The target is a putative pre-16S rRNA nuclease from Actinomycetota. The site is mostly helical: an alanine-rich stretch bearing some polar and charged side chains, a nearby phenylalanine and proline, and an adjoining loop.

Target sequence: MRVLGLDIGSVRVGVAISDPSGSVAVPRTVLDAKRLFDDPSELKAIVEDEGVGLLVVGLPVTMAGEEGPQADRARSAGDALGAALGVPVEYFDERLTSAEASAAMRSGGVKTRDQRGRIDAAAAALMLQAYLDSRKARRSDGK

The binder is a nanobody of 112 residues, which starts as: EVQLVESGGGLVQAGGSLRLSCVASGITIGDSAMAWYRQPPGNERDWVATIAKQFILYADSVKGRFTVSRDNAKNTLYLQMNSLEPEDTATYYCWDSTNRIWGQGTLVTVSS

Here is the predicted structure of the unmutated complex.
Amino acid sequence: MRVLGLDIGSVRVGVAISDPSGSVAVPRTVLDAKRLFDDPSELKAIVEDEGVGLLVVGLPVTMAGEEGPQADRARSAGDALGAALGVPVEYFDERLTSAEASAAMRSGGVKTRDQRGRIDAAAAALMLQAYLDSRKARRSDGK
Amino acid sequence: EVQLVESGGGLVQAGGSLRLSCVASGITIGDSAMAWYRQPPGNERDWVATIAKQFILYADSVKGRFTVSRDNAKNTLYLQMNSLEPEDTATYYCWDSTNRIWGQGTLVTVSS
Repeated sequence: MRVLGLDIGSVRVGVAISDPSGSVAVPRTVLDAKRLFDDPSELKAIVEDEGVGLLVVGLPVTMAGEEGPQADRARSAGDALGAALGVPVEYFDERLTSAEASAAMRSGGVKTRDQRGRIDAAAAALMLQAYLDSRKARRSDGK
Repeated sequence: EVQLVESGGGLVQAGGSLRLSCVASGITIGDSAMAWYRQPPGNERDWVATIAKQFILYADSVKGRFTVSRDNAKNTLYLQMNSLEPEDTATYYCWDSTNRIWGQGTLVTVSS
């Protein structure tokens, strides 16, 4: 089953998707946040066409682990989208990807709309990959 | 304990209106994403509308005809249904995302 990862910003939503086995994340696209929440049909089409069975939404918590306004918005958005898409939702603490996401964002600088979209989709993929790796470790964890 | 109780269903002629209510207890509804779903006779439960702290979304089939709202002072979620069509006939359910619980449902029948 494929897993879809969302990095929900105020302006743009980075979208990543896993392979069918749910092991490897790749960037998929970037969506306009206002248009998405006005009409989720583009995201719904991706979910249907790719056979997505799980939505993972990044939580932008503080470095202390506290959920502020950005995390509240991400939960509110994720719950709303999961209901609309008919797909279960999990939330993933973005601190677990922060170093990798920071490196990806700094490497090219943001110059154009196309570059910003690629950075947002790449950040979603790093978050989703961290989630998939974490899930694999939990499933294979021995005593 | 969290409970959701729907009311306001009934029989209405096509083109008519109804307002559904969902009274919540055991939670403060302003903190949760809440939704309306419906289950037409003999069919699966379909999403209708969601109200979250910062977002309101509608299924295409009800957009422009239905309005979801809530009154935090009464701890109540509403669904205003206008221009009802026979295809809107279903049992309507209230759903709370935080506790993942359903209400008992209220039946809406739209006659042609």

Every structure and every effect on binding described here is predicted by computation, not measured. Each variant is compared with the parent sequence, meaning the best design up to that point.

## Variant 1: position 32

The first replacement is S to R at position 32, in CDR1, where serine has no stable contact with the target. It is predicted to boost binding and is carried forward. Arginine makes no lasting contact either. Elsewhere, binder A52 and F55 now meet target A80, and binder S97 takes over from W47 against target A83. Any benefit is presumably indirect.

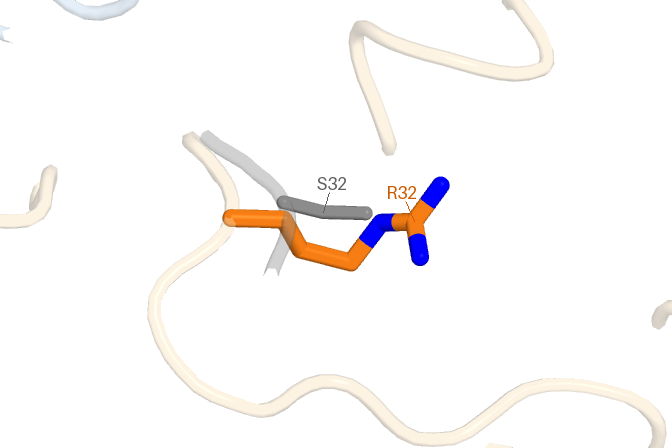
S to R at position 32, with the old binder overlaid on the new pose, the old side chain gray and the new orange; target residues, blue in close-ups, are too distant to appear. In every panel, a dashed line is a polar contact in that particular model; the discussion ignores those that don't recur across predictions.

## Variant 2: positions 33 and 55

This variant combines A to G at position 33 with F to L at position 55. Binder A33 rests on target D79, while F55, in CDR2, lies against target F37, R73, S76, A77 and A80. The pair comes out far behind in the prediction, and no reliable complex emerges. Both replacements remove packing surface, but their effects cannot be separated.

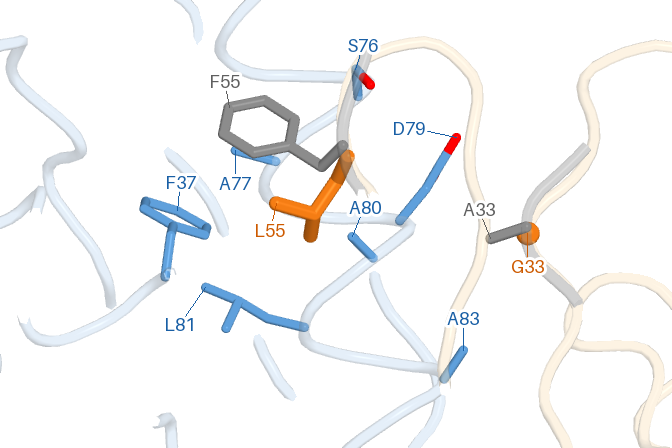
A to G at position 33 and F to L at position 55, placed on the parent's pose near target F37, S76, D79 and A80.

## Variant 3: position 55

F to M at position 55 alone alters the residue spanning target F37 and the helix from R73 to A80. By the model, the variant is much less likely to bind, and its placement is uncertain. Methionine is hydrophobic but flexible, which suggests that this surface needs the flat, rigid shape of phenylalanine.

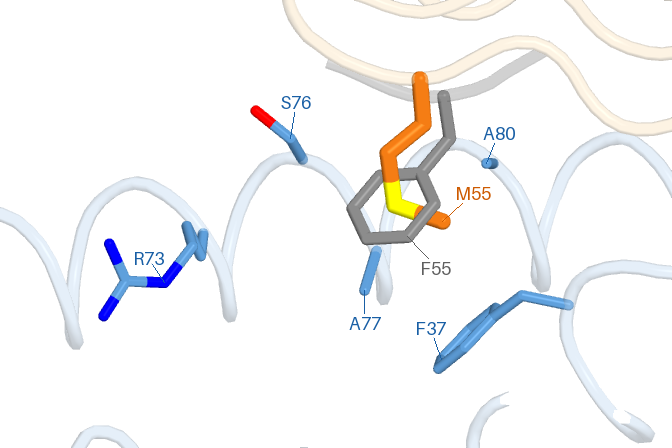
F to M at position 55, with target F37, R73, S76, A77 and A80.

## Variant 4: position 57

Binder L57 touches target F37 and A80, and the replacement is L to W at position 57. This is predicted to diminish binding sharply, leaving no dependable pose. The indole may be too bulky for the space beside binder F55.

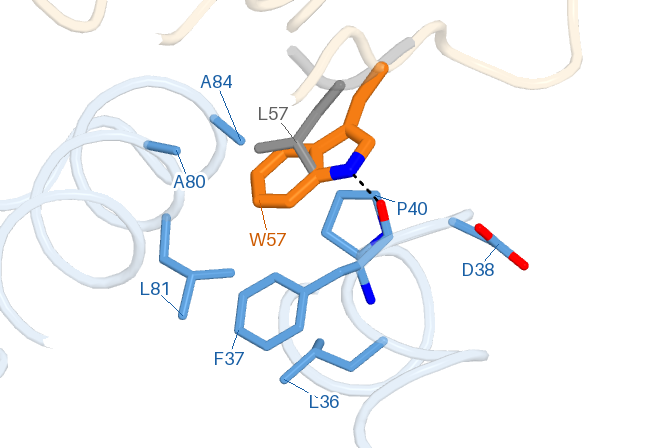
L to W at position 57, near target F37, P40, A80 and A84.

## Variant 5: positions 52 and 54

Two CDR2 replacements come together: A to S at position 52 and Q to Y at position 54. Binder A52 contacts target A80, while Q54 touches target S76 and makes a backbone hydrogen bond to it. The variant comes out ahead in the prediction and becomes the parent sequence.

S52 retains the contact with target A80 and hydrogen-bonds to the backbone and side chain of target S76. Y54 preserves the glutamine's interactions, lies along target D72 and R73, and hydrogen-bonds to D72. Tyrosine plausibly suits this polar stretch by offering both a broad ring and a hydroxyl, although this variant alone cannot divide the credit.

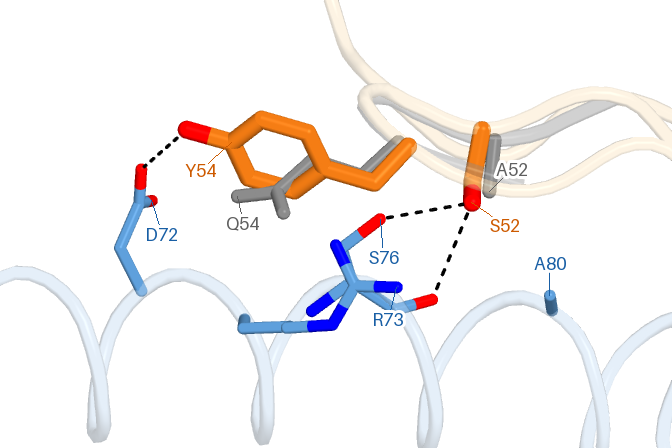
A to S at position 52 and Q to Y at position 54, with target D72, R73, S76 and A80.

## Variant 6: position 98

T to K at position 98 changes a CDR3 residue with no persistent target contact. Predicted binding is essentially unchanged, and threonine stays. Lysine also finds no partner, so its charge probably lies outside the interface.

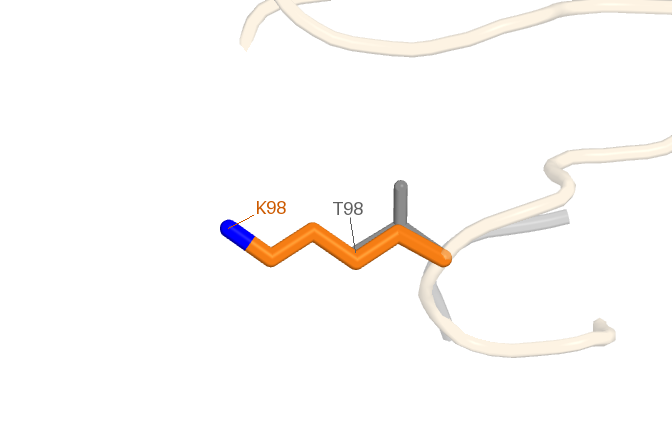
T to K at position 98, with no target residue near enough to show.

## Variant 7: position 53

Binder K53 lies against target D72, forms a salt bridge with it and makes a backbone hydrogen bond to target S76. With K to H at position 53, the design falls far behind in the prediction and has no well-defined pose. Histidine is shorter and mostly neutral, so it probably cannot sustain the charge pairing.

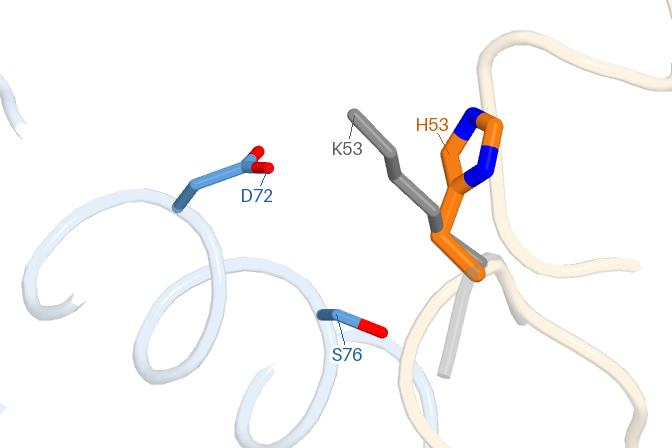
K to H at position 53, placed on the parent's pose beside target D72 and S76.

## Variant 8: position 33

A to S at position 33 adds a hydroxyl to the side chain resting on target D79. The model makes this variant far less likely to bind and cannot place it reliably. Serine could in principle bond to aspartate, but the space may be too tight to bury a hydroxyl with suitable geometry.

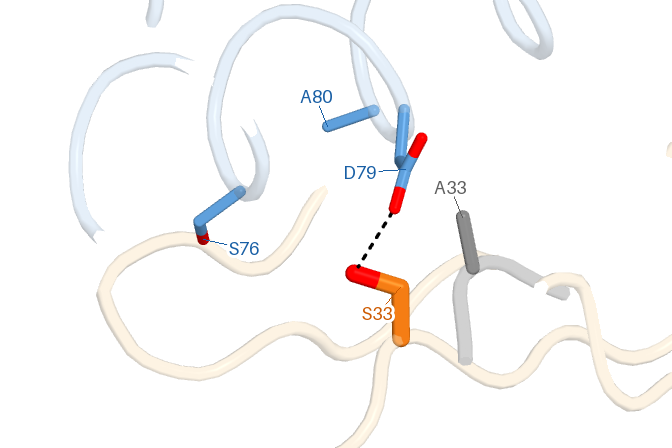
A to S at position 33, with target S76, D79 and A80.

## Variant 9: position 52

S to G at position 52 removes the side chain that bonds to target S76 and touches A80. The replacement is predicted to diminish binding greatly, and no convincing arrangement remains. Glycine may leave a gap over target A80 and make CDR2 more flexible.

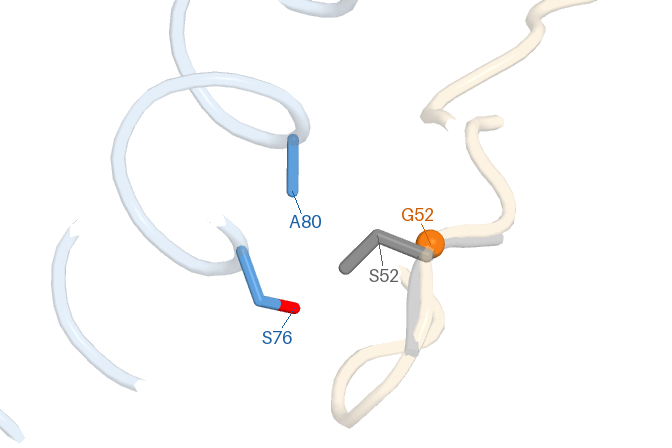
S to G at position 52, beside target S76 and A80.

## Variant 10: positions 54 and 55

Y to F at position 54 accompanies F to L at position 55. The tyrosine hydrogen-bonds to target D72, and the neighbouring phenylalanine covers target F37, R73, S76 and A77. This variant comes out far behind in the prediction, without a trustworthy pose. Loss of the hydroxyl may matter, but the leucine, shared with variant 2, could be enough.

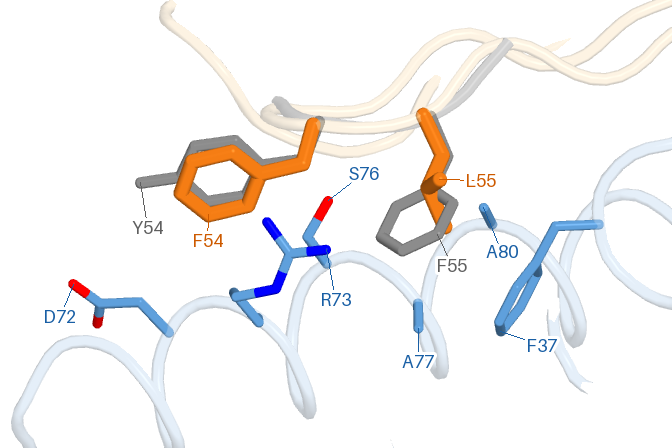
Y to F at position 54 and F to L at position 55, near target F37, D72, R73 and S76.

## Variant 11: positions 55 and 57

The replacements are F to W at position 55 and L to F at position 57. Both original residues touch target F37, with F55 also on the helix around target S76 and L57 on target P40. Binding becomes much less likely, by the model, and the complex is unresolved. Enlarging both side chains may overcrowd the patch.

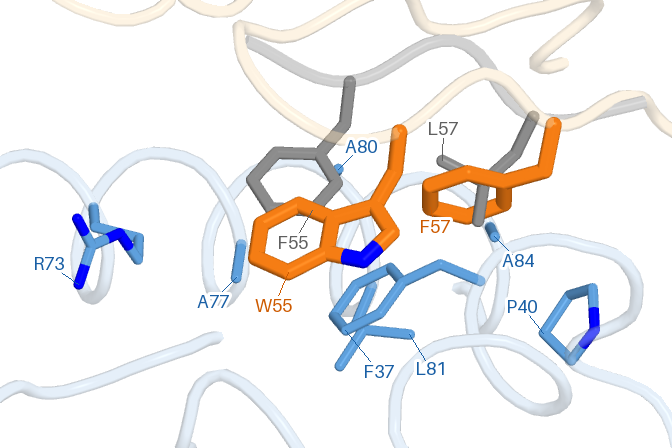
F to W at position 55 and L to F at position 57, near target F37, P40, R73 and A80.

## Variant 12: position 50

T to N at position 50 changes a residue seated on target A80. It is predicted to diminish binding substantially. Asparagine still touches A80, but the nanobody shifts. Binder W47 gains target A83, binder F55 gains target A80, and binder D60 forms a salt bridge with target K44. Meanwhile binder A33 leaves target D79, W47 leaves target P40, and binder Y37 loses its hydrogen bond to the target A83 backbone. A polar amide may sit poorly on alanine, and the new contacts apparently do not compensate.

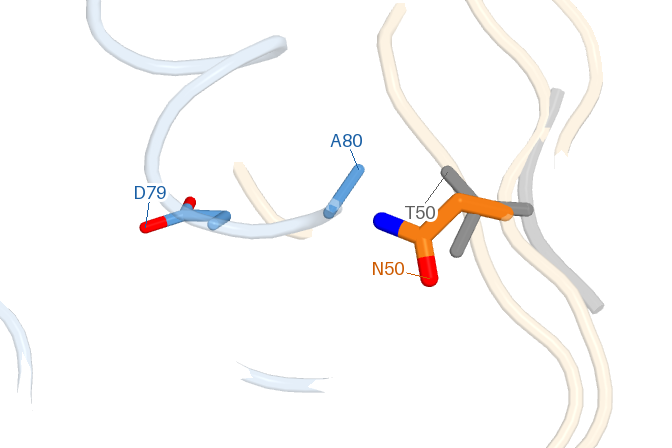
T to N at position 50, with the old binder overlaid on the new pose near target D79 and A80.

## Variant 13: positions 35 and 54

A to W at position 35 is paired with Y to H at position 54. Binder A35 only grazes target A83, whereas Y54 engages target D72, R73 and S76. The prediction puts the variant far behind and gives no settled pose. Tryptophan may not fit, or histidine may fall short of D72.

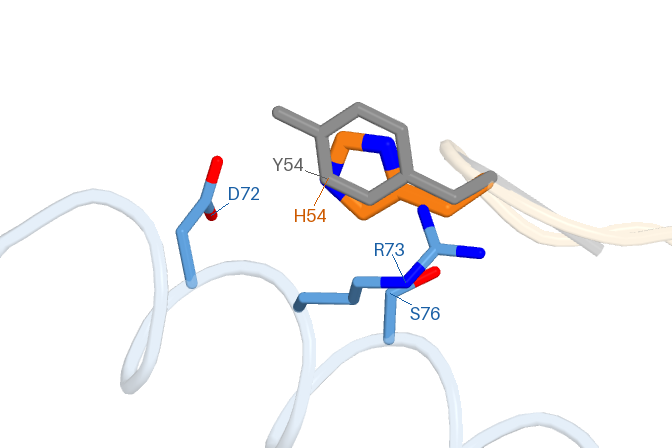
Y to H at position 54, placed on the parent's pose with target D72, R73 and S76.

## Variant 14: positions 35 and 57

Here A to V at position 35, at the fringe of target A83, joins L to I at position 57, where leucine meets target F37 and P40. By the model, the result is far less likely to bind, and its contacts cannot be assigned. Both new side chains branch next to the backbone, which could disturb packing at either position.

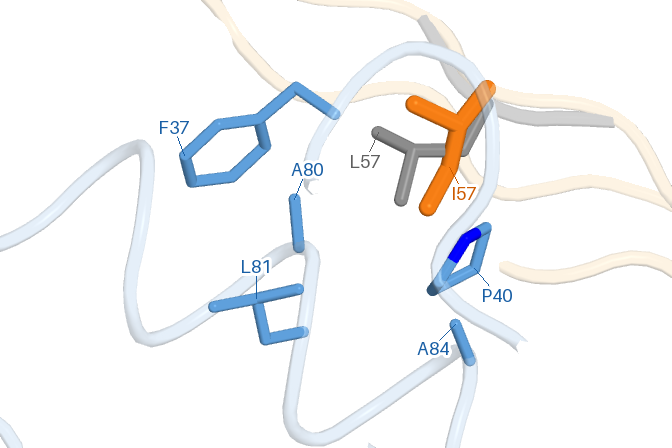
L to I at position 57, placed on the parent's pose near target F37, P40 and A80.

## Variant 15: position 97

S to N at position 97 lengthens a CDR3 residue that only brushes target D79 and A83. The replacement is predicted to boost binding and enters the parent sequence. N97 hydrogen-bonds to the backbone of target G82 and V87 and rests against A83, while binder R100 gains a hydrogen bond to the target G86 backbone. The amide probably reaches main-chain groups, exposed where the helix ends, that serine cannot.

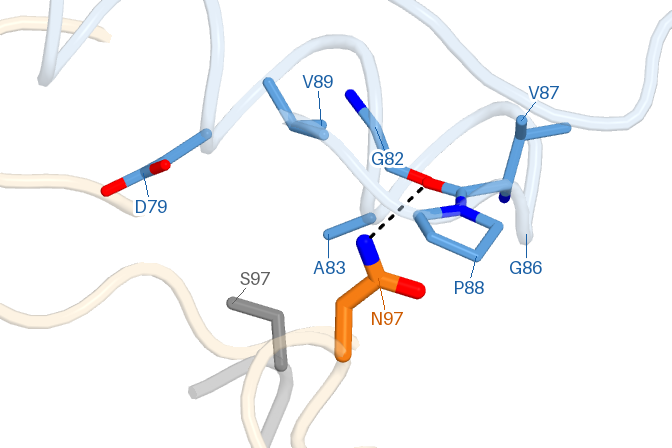
S to N at position 97, near target G82, A83, G86 and V87.

## Variant 16: positions 54 and 97

This variant carries Y to M at position 54 and N to L at position 97. The tyrosine bonds to target D72, and the asparagine to the backbone of target G82 and V87. It finishes far behind in the prediction, with no credible pose. Neither new side chain can reproduce those hydrogen bonds, and either loss could be responsible.

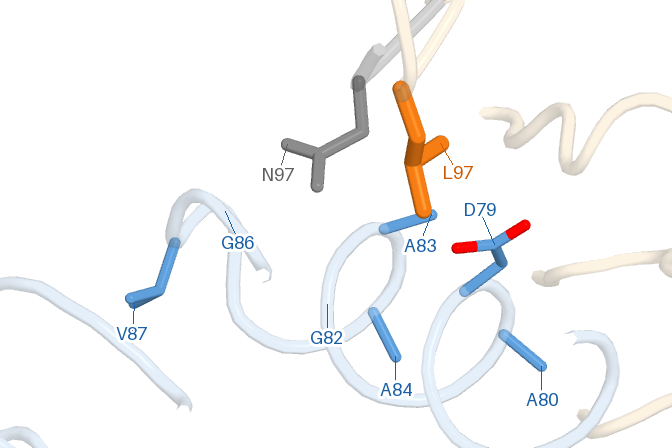
N to L at position 97, placed on the parent's pose near target G82, A83 and V87.

## Variant 17: positions 55 and 57

F to L at position 55 and L to V at position 57 shrink the residues that together cover target F37, P40 and the helix around S76. The pair is predicted to diminish binding severely, and the binder cannot be positioned with confidence. Smaller side chains probably leave this patch underfilled.

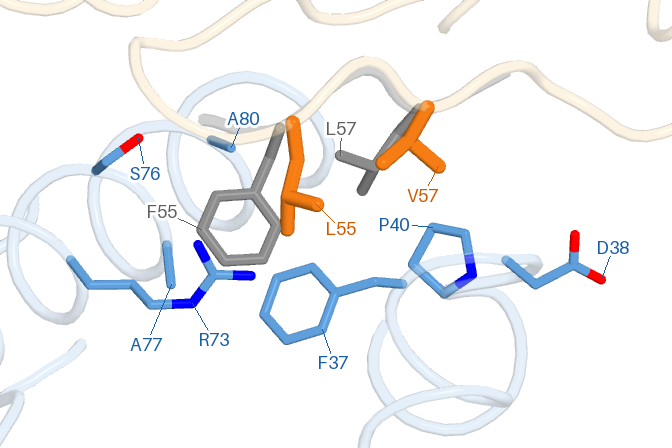
F to L at position 55 and L to V at position 57, placed on the parent's pose near target F37, P40, R73 and S76.

## Variant 18: position 52

S to A at position 52 restores the starting residue in place of a serine that bonds to target S76 and touches A80. The variant comes out about level in the prediction, so serine is retained. Alanine keeps only the A80 contact. The serine's hydrogen bonds thus seem dispensable, which points to Y54 as the main source of the gain in variant 5, and to lost packing or rigidity as glycine's problem.

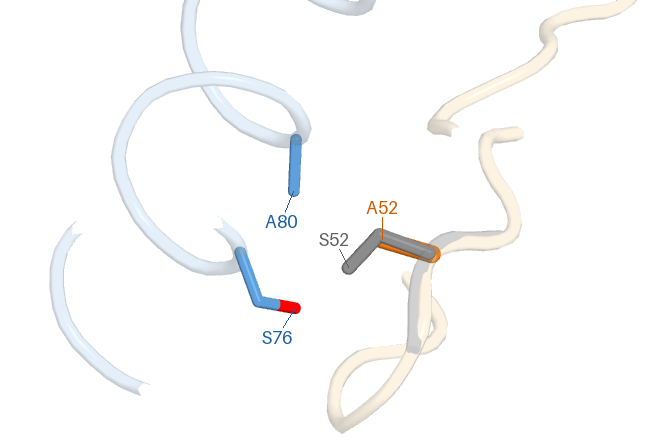
S to A at position 52, beside target S76 and A80.

## The resulting design and what the target favors

The best design carries R32, S52, Y54 and N97, and comes out far ahead of the start in the prediction, with a confidently modelled interface.

Final sequence: EVQLVESGGGLVQAGGSLRLSCVASGITIGDRAMAWYRQPPGNERDWVATISKYFILYADSVKGRFTVSRDNAKNTLYLQMNSLEPEDTATYYCWDNTNRIWGQGTLVTVSS

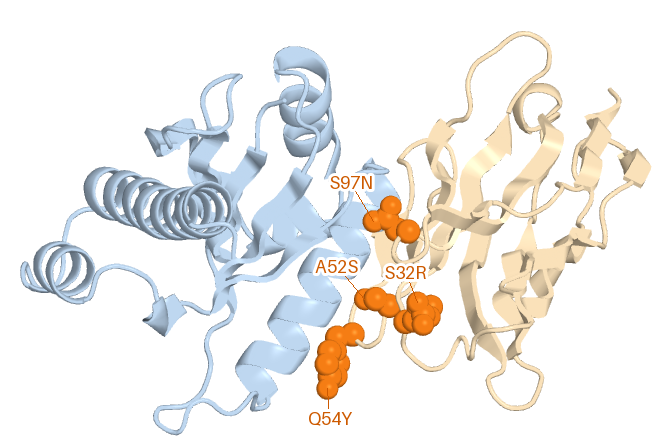
The whole final complex, with the target pale blue, the binder pale orange and side chains that differ from the start as orange spheres.

The predictions favor a CDR2 closely fitted to the target helix. Binder K53 supplies a positive charge for target D72, and Y54 adds a ring and a hydroxyl beside it. Binder F55 and L57 cover target F37, where shape appears to matter as much as hydrophobicity. Small side chains suit the surface at target D79 and A80: alanine at binder position 33, threonine at 50, and serine or alanine at 52.

At the end of the helix, the predictions favor hydrogen bonds to the target backbone, supplied by binder N97, R100 and framework Y37. Also in the framework, W47 covers target P40 and A84, and K63 pairs with target D38, though no variant tests these framework residues. Arginine is favored at binder position 32 without a direct contact to explain it.

The predictions argue against histidine at binder position 53, glycine at 52, added polarity at 33 or 50, and resizing 55 or 57. Larger residues at 35, phenylalanine, histidine or methionine at 54, and leucine at 97 are also suspect, although each appears only alongside another replacement.